The surface covered by this binder was a strongly acidic patch of helices and loops, with a tryptophan and a tyrosine set among the carboxylates. It belonged to a bacterial target, the PhnA protein N-terminal proteobacterial domain-containing protein.

The target sequence, possibly just one domain of that protein, was: MAKGLEKYQERQAALSLLGKDLTRRAGSKCELCEASGVALRPYEVPPEEEVPTLENCVFACDTCREQLENPKRMDAGHWRCACQSVWSEVPAAQVVAARVLDRLGKEELWAREALEDVYFDEEVEEWIARKPL

The 89-residue minibinder began as: MLSPEEREAREARLRRLRRILNAEHAAVVARFKAARQTSDSAVHEALRREVRKLPHPELRRFSREEKDEVVRERARQIIERLRARAARA

Backbone model:
């Protein structure tokens, strides 16, 4: 209980320190759907590491984060953006987008086809597989 | 012969270059497919040409040799997928 709160607070402080670099990398837009003019916050791409880093986070709007945290409520229309972000040069964004397309591809042909077209390096492929949505 | 450290550094550069090509994929493939390629060497040369035109600012940090290596690799991947699609037709 006290350990859980203390760990949470330490993690939030570490994420806060990343905010400037994440904003710059993201160009002040959601790294998944490119929404601008909206609040952006770090999303740690699972599996969470002991220490959050720029490389294991995505800077994302509330819509994307909320749906990633509740995959049963994902709106397939919203996630058409994953067809573009799965080609991201940011590996963490590529991983998230690929996991979204994999989940939606069970029901949506466009998602399955989009995922099949992508060229993943080995590191990204391994990361995608470690924890599906 | 490269040292383990030099080999690792080179692999990191090639990984970065592959990610740049992924980010530019739609732009390259759109122009590329419109040219309608008929042979493996034509695919490779067309891809090399389109990659050369890309405006991505980081591309000038890579040598011609590094670009040629990644372009050759990507051309092979494209050809393999085109063959797989044709086999299903």
């Amino acid at each position: 209980m006290a350990k859980g709160l203390e760990k949470y607070q330490e993690r939030q402080a570490a994420l806060s320190l990343l905010g400037k670099d994440l904003t710059r990398r993201a160009g002040s837009k959601c790294e998944l759907c490119e929404a601008s003019g909206v609040a952006l916050r770090p999303y740690e791409v699972p599996p969470e590491e002991e220490v959050p880093t720029l490389e294991n986070c995505v800077f994302a709007c509330d819509t994307c984060r909320e749906q990633l945290e509740n995959p049963k409520r994902m709106d397939a229309g919203h996630w058409r953006c994953a067809c573009q972000s799965v080609w991201s040069e940011v590996p963490a964004a590529q991983v998230v987008a690929a996991r979204v397309l994999d989940r939606l591809g069970k029901e949506e042909l466009w998602a399955r086809e989009a995922l099949e077209d992508v060229y993943f390096d080995e590191e990204v492929e391994e990361w995608i597989a470690r924890k599906p949505l | 012969m490269l040292s383990p450290e030099e080999r690792e550094a080179r692999e990191a550069r090639l990984r970065r270059l592959r990610r740049i090509l992924n980010a530019e994929h739609a732009a390259v493939v759109a122009r590329f497919k419109a040219a309608r390629q008929t042979s493996d060497s034509a695919v490779h040369e067309a891809l090399r040409r389109e990659v050369r035109k890309l405006p991505h600012p980081e591309l000038r940090r890579f040598s011609r040799e590094e670009k040629d290596e990644v372009v050759r690799e990507r051309a092979r991947q494209i050809i393999e997928r085109l063959r797989a699609r044709a086999a299903r037709a």

Every structure and change in binding here was predicted by computation, and none was measured. Each variant was made from the best design up to that point, the current lead.

The first edit was Arg81Glu, in the binder's fourth helix, where the arginine hydrogen-bonded to the backbone of target Asp117 and Val118 and lay against Tyr119. In the prediction, it seemed to hurt binding. No reliable pose emerged, but a carboxylate would probably lose those hydrogen bonds and be repelled by the acidic surface.

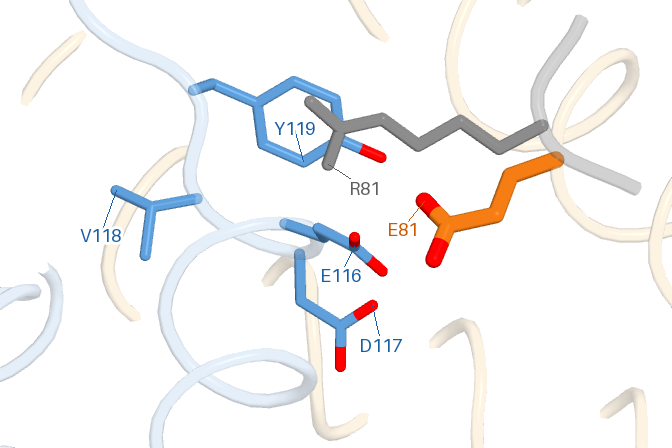
Arg81Glu laid onto the earlier pose, with the old side chain gray, the new one orange, and target Glu116, Asp117, Val118 and Tyr119 blue. Here and below, any dashes link polar atoms that lie close in one sampled model; some don't hold up in repeat predictions, and the text doesn't count them.

Asn22Trp, in the binder's first helix, replaced a residue that touched target Trp87 and hydrogen-bonded to the backbone of Tyr119. The edit was expected to lower affinity. The complex could not be placed with confidence; perhaps the indole was too bulky for a spot so near the target's backbone.

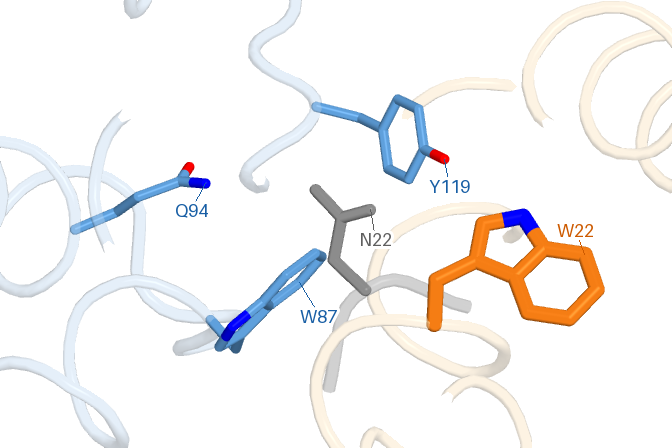
Asn22Trp laid onto the earlier pose, beside target Trp87, Gln94 and Tyr119.

Arg19Ala trimmed a first-helix arginine that rested on target Pro91 and formed salt bridges with Asp121 and Glu123. Under this variant, the interaction was predicted to be disfavoured. Its pose was uncertain, though losing both salt bridges was a plausible cause.

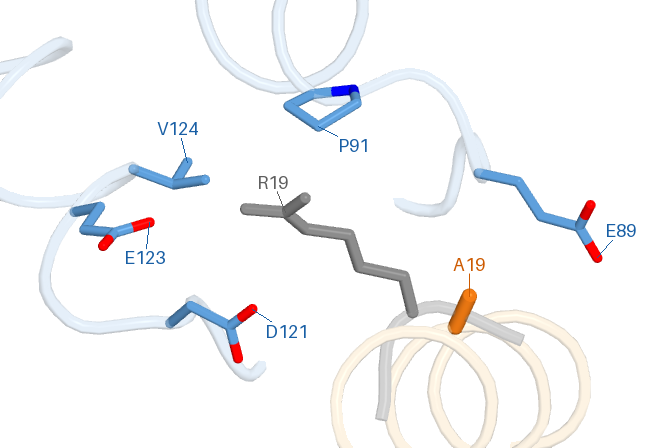
Arg19Ala beside target Glu89, Pro91, Asp121 and Glu123.

Leu17Ile changed a first-helix residue with no lasting contact with the target. This variant was modelled to bind far more tightly than the starting design, and it became the current lead. The isoleucine made no lasting contact either, but the interface shifted. Binder Asn22 moved its hydrogen bond from the backbone of target Tyr119 to that of Ser88, binder Ala26 met target Trp87, and binder Lys33 reached target Asp117. Meanwhile, binder Ala23 and Arg74 lost touch with target Glu89 and Tyr119, respectively. The branched side chain may have reseated the helix, though no direct contact explained the gain.

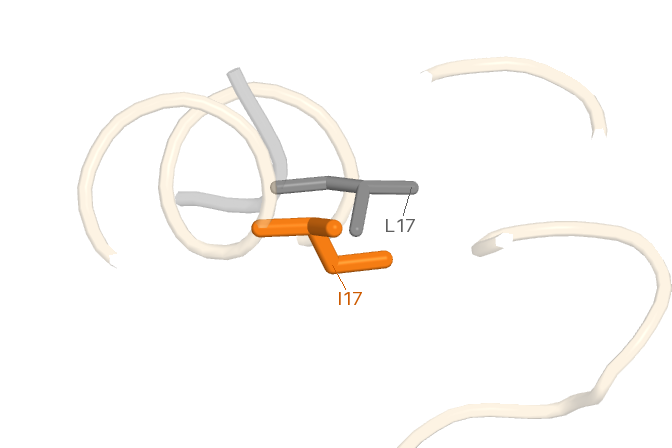
Leu17Ile, with no target residue near enough to be drawn.

Ala26Gln lengthened the first-helix alanine that now sat against target Trp87. It appeared to hurt predicted binding badly. There was no dependable pose, but the space beside the indole was probably too tight for glutamine.

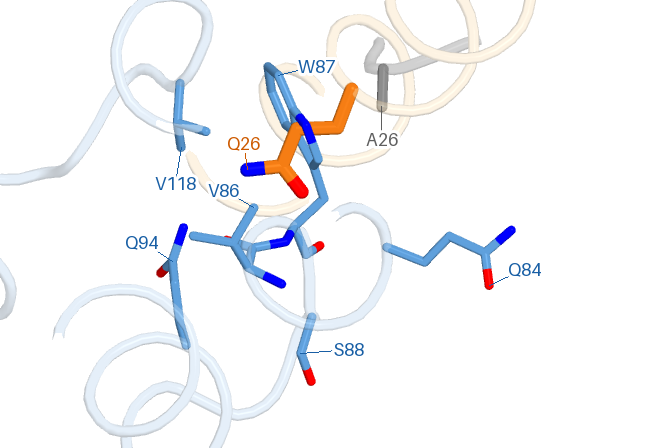
Ala26Gln laid onto the earlier pose, near target Gln84, Trp87, Ser88 and Gln94.

Arg81Lys exchanged one positive side chain for another where the arginine now bonded to the backbone of target Glu116 and Asp117 and leaned on Tyr119. It was expected to lower affinity sharply. No clear pose resulted. Taken with the glutamate variant, this suggested that charge alone was insufficient, and that the site preferred the flat guanidinium group with its several hydrogen-bond donors.

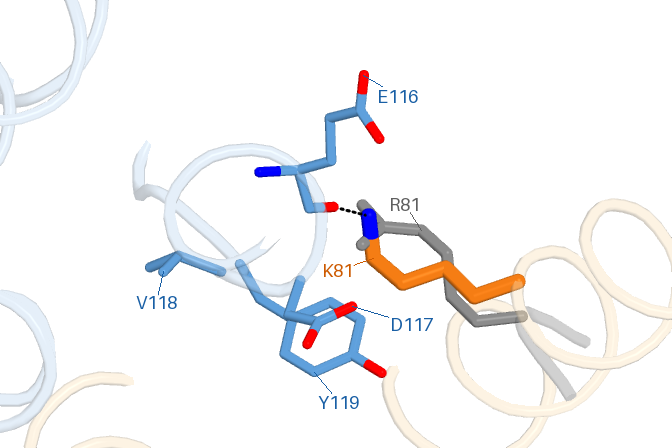
Arg81Lys beside target Glu116, Asp117, Val118 and Tyr119.

Asn22Trp+Gln77Val altered both contacting helices. The asparagine touched target Trp87 and bonded to the Ser88 backbone, while the glutamine lay against target Tyr119 and bonded to it through its own backbone. The computed interaction was strongly disfavoured, and the pose was unresolved. Tryptophan had already fared poorly alone, so it may have been responsible, but the valine's share was unknown.

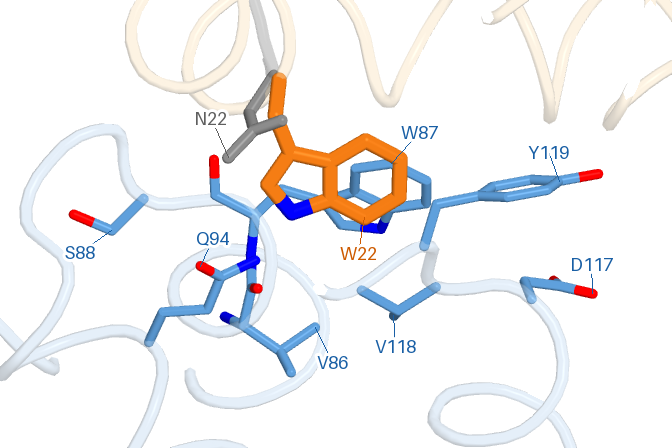
Asn22Trp laid onto the earlier pose, near target Trp87, Ser88, Gln94 and Tyr119.

Ala23Arg put a long, charged side chain where the binder's first helix only grazed target Trp87. The variant was predicted to bind much more tightly than the current lead and took its place, keeping Ile17. The arginine lay along Trp87 and hydrogen-bonded to the backbone of target Gln84, while binder Arg15 gained contact with target Asp121. Arginine's reach probably let it cover the ring and find a polar partner as well.

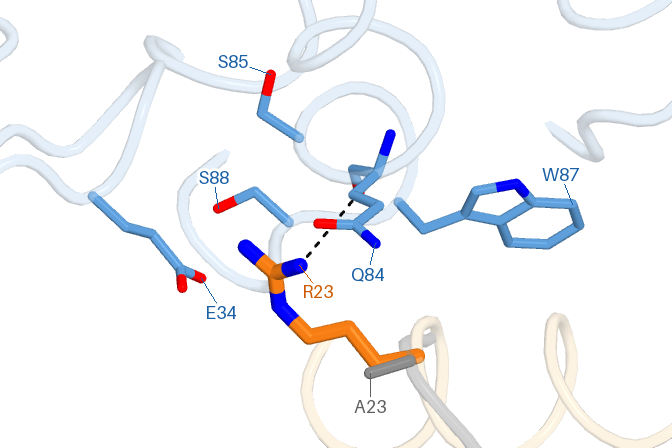
Ala23Arg beside target Glu34, Gln84, Trp87 and Ser88.

Arg15Tyr+Arg19Leu replaced two first-helix arginines. Arg15 touched target Asp121 and paired with Glu123; Arg19 paired with both and contacted target Glu89 and Pro91. In the model, the pair seemed to hurt binding severely. No trustworthy pose was found. Removing two positive charges from an acidic cluster was the likely cost, though neither edit was isolated.

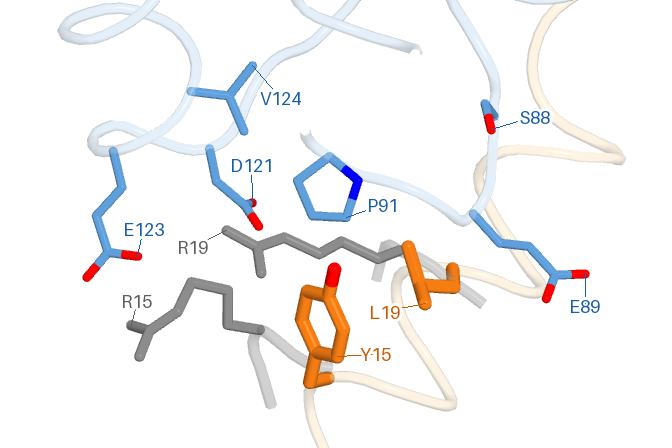
Arg15Tyr+Arg19Leu near target Glu89, Pro91, Asp121 and Glu123.

Ala26Val added two methyl groups to the binder alanine resting on target Trp87. This was expected to reduce affinity greatly. The pose was again uncertain, but with polar glutamine and nonpolar valine faring alike, size looked like the shared problem.

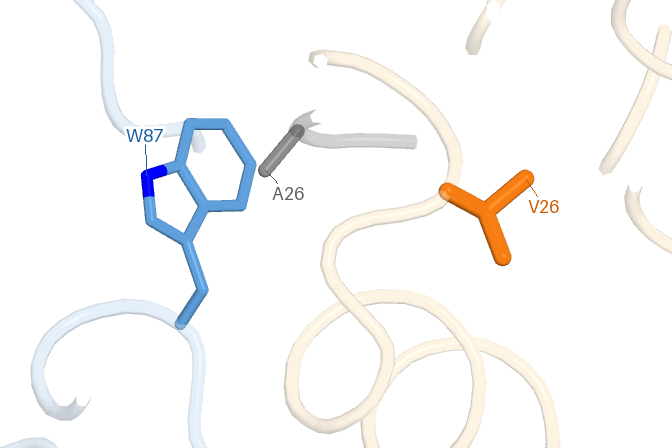
Ala26Val laid onto the earlier pose, beside target Trp87.

Arg15Lys changed the binder arginine that touched target Asp121 and formed a salt bridge with Glu123. Under this variant, the predicted interaction was essentially unaffected, and the edit was not kept. Lysine held the salt bridge without the Asp121 contact, suggesting that positive charge did most of the work here.

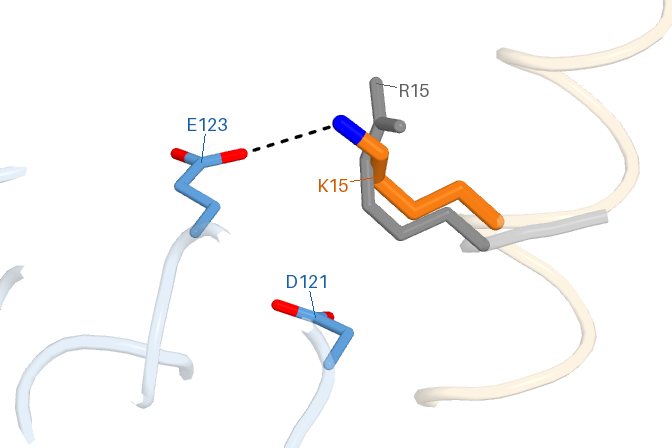
Arg15Lys beside target Asp121 and Glu123.

Arg23Ala+Leu54Ile removed the arginine that engaged target Gln84 and Trp87, and changed a binder loop residue with no persistent target contact. The variant was computed to bind far less tightly than the current lead. It gave no reliable pose. Undoing the earlier gain at position 23 could account for this, although the loop edit was never tried alone.

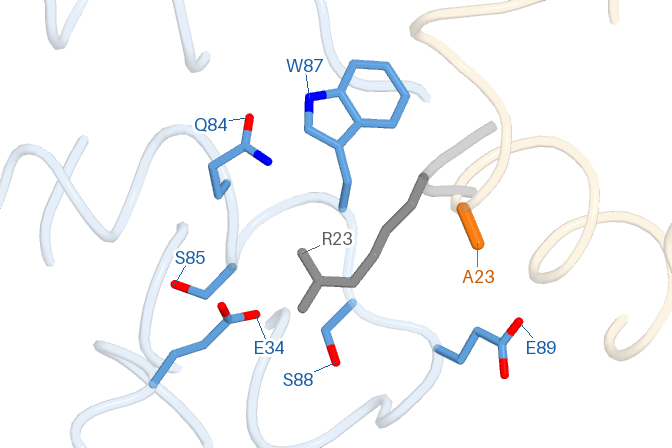
Arg23Ala near target Glu34, Gln84, Trp87 and Ser88.

Arg15Val+Ile78Ala replaced the arginine beside target Asp121 and Glu123, along with a fourth-helix isoleucine that pressed against target Tyr119 and bonded to it through its own backbone. Modelled binding seemed to suffer heavily, and the placement was doubtful. Lost charge, lost cover for the tyrosine, or both could have been responsible.

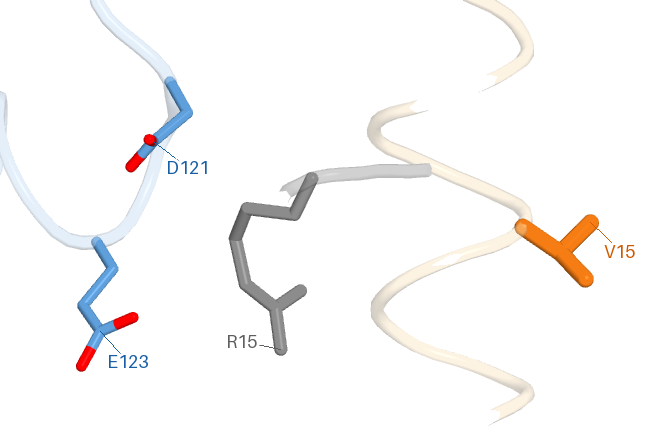
Arg15Val laid onto the earlier pose, beside target Asp121 and Glu123.

Asn22Ala+Lys33His changed the asparagine contacting target Trp87 and Ser88, and the first-helix lysine salt-bridged to target Asp117. Together they were expected to lower affinity substantially. No convincing pose appeared. Alanine has no side-chain hydrogen bond to offer and histidine is short and mostly neutral, so either might have mattered.

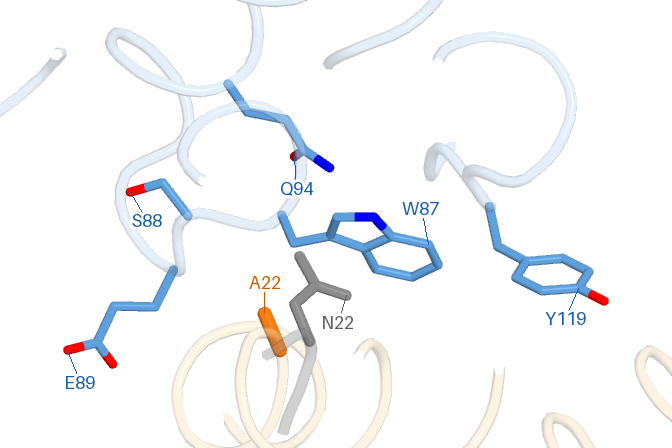
Asn22Ala laid onto the earlier pose, near target Trp87, Ser88 and Tyr119.

His25Phe+Ala26Gly changed neighbours in the binder's first helix: the histidine by now had no steady partner on the target, while the alanine touched target Trp87. The interaction was predicted to be favoured, and this variant became the current lead. Phenylalanine settled against Trp87, which the glycine only brushed. Binder Arg23 gained a backbone-to-backbone hydrogen bond with Trp87, and binder Arg19 lost contact with target Glu89. Glycine may have made room as phenylalanine added aromatic packing, but the credit belonged to the pair.

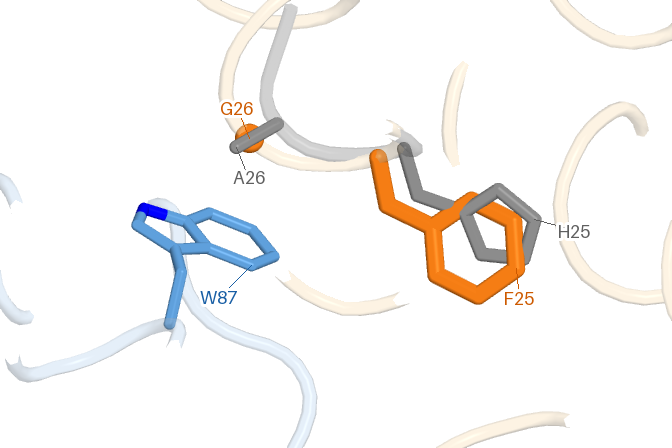
His25Phe+Ala26Gly beside target Trp87.

Gly26Pro+Val29Ile replaced that glycine at the edge of target Trp87 and, one turn along, a valine touching target Asp117. This variant was predicted to bind far less tightly than the current lead. Both new residues contacted Trp87, and binder Arg19 regained target Glu89. However, binder Arg23 lost its backbone bond to Trp87, and binder Lys33 stopped packing against Asp117. Proline may have distorted the helix, or the added bulk may have displaced it.

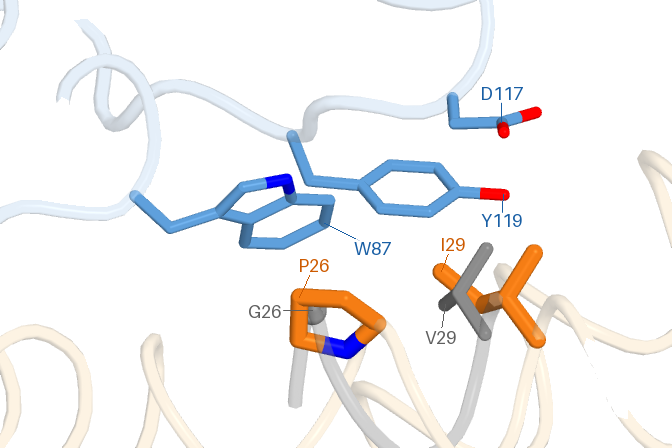
Gly26Pro+Val29Ile near target Trp87, Asp117 and Tyr119.

The best design overall carried Leu17Ile+Ala23Arg+His25Phe+Ala26Gly. It had a confidently modelled interface and was predicted to bind far better than the start.

Its sequence was: MLSPEEREAREARLRRIRRILNREFGAVVARFKAARQTSDSAVHEALRREVRKLPHPELRRFSREEKDEVVRERARQIIERLRARAARA

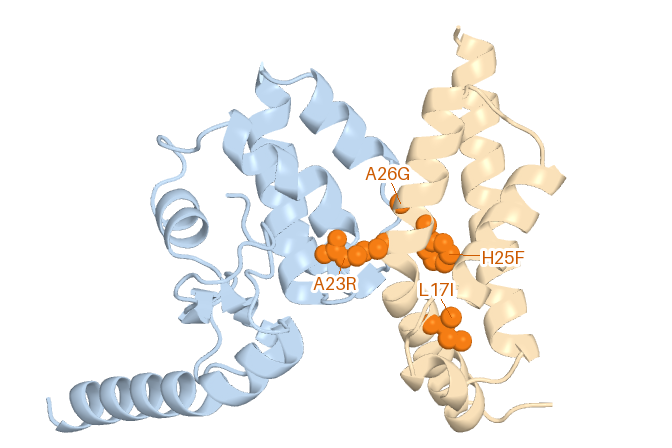
The whole final complex, with the target pale blue, the binder pale orange, and side chains that differ from the start as orange spheres.

So what did this target want from a binder? The predictions favoured a close fit around target Trp87, with asparagine at binder position 22, arginine at 23, and phenylalanine at 25 paired with glycine at 26. Isoleucine at 17 apparently helped indirectly. At target Tyr119, they favoured arginine at binder position 81, bonding to the nearby target backbone while binder Arg74, Gln77 and Ile78 packed around the tyrosine.

They also favoured positive side chains facing the acids: binder Arg19 at target Asp121 and Glu123, with arginine or lysine at 15. Binder Arg16 paired with target Glu89, and binder Lys33 and Arg85 with target Asp117, though none of those three was tested alone. The predictions argued against stripping away the arginines at 19 and 23, putting tryptophan at 22, going larger than alanine at 26, or replacing Arg81, even with lysine.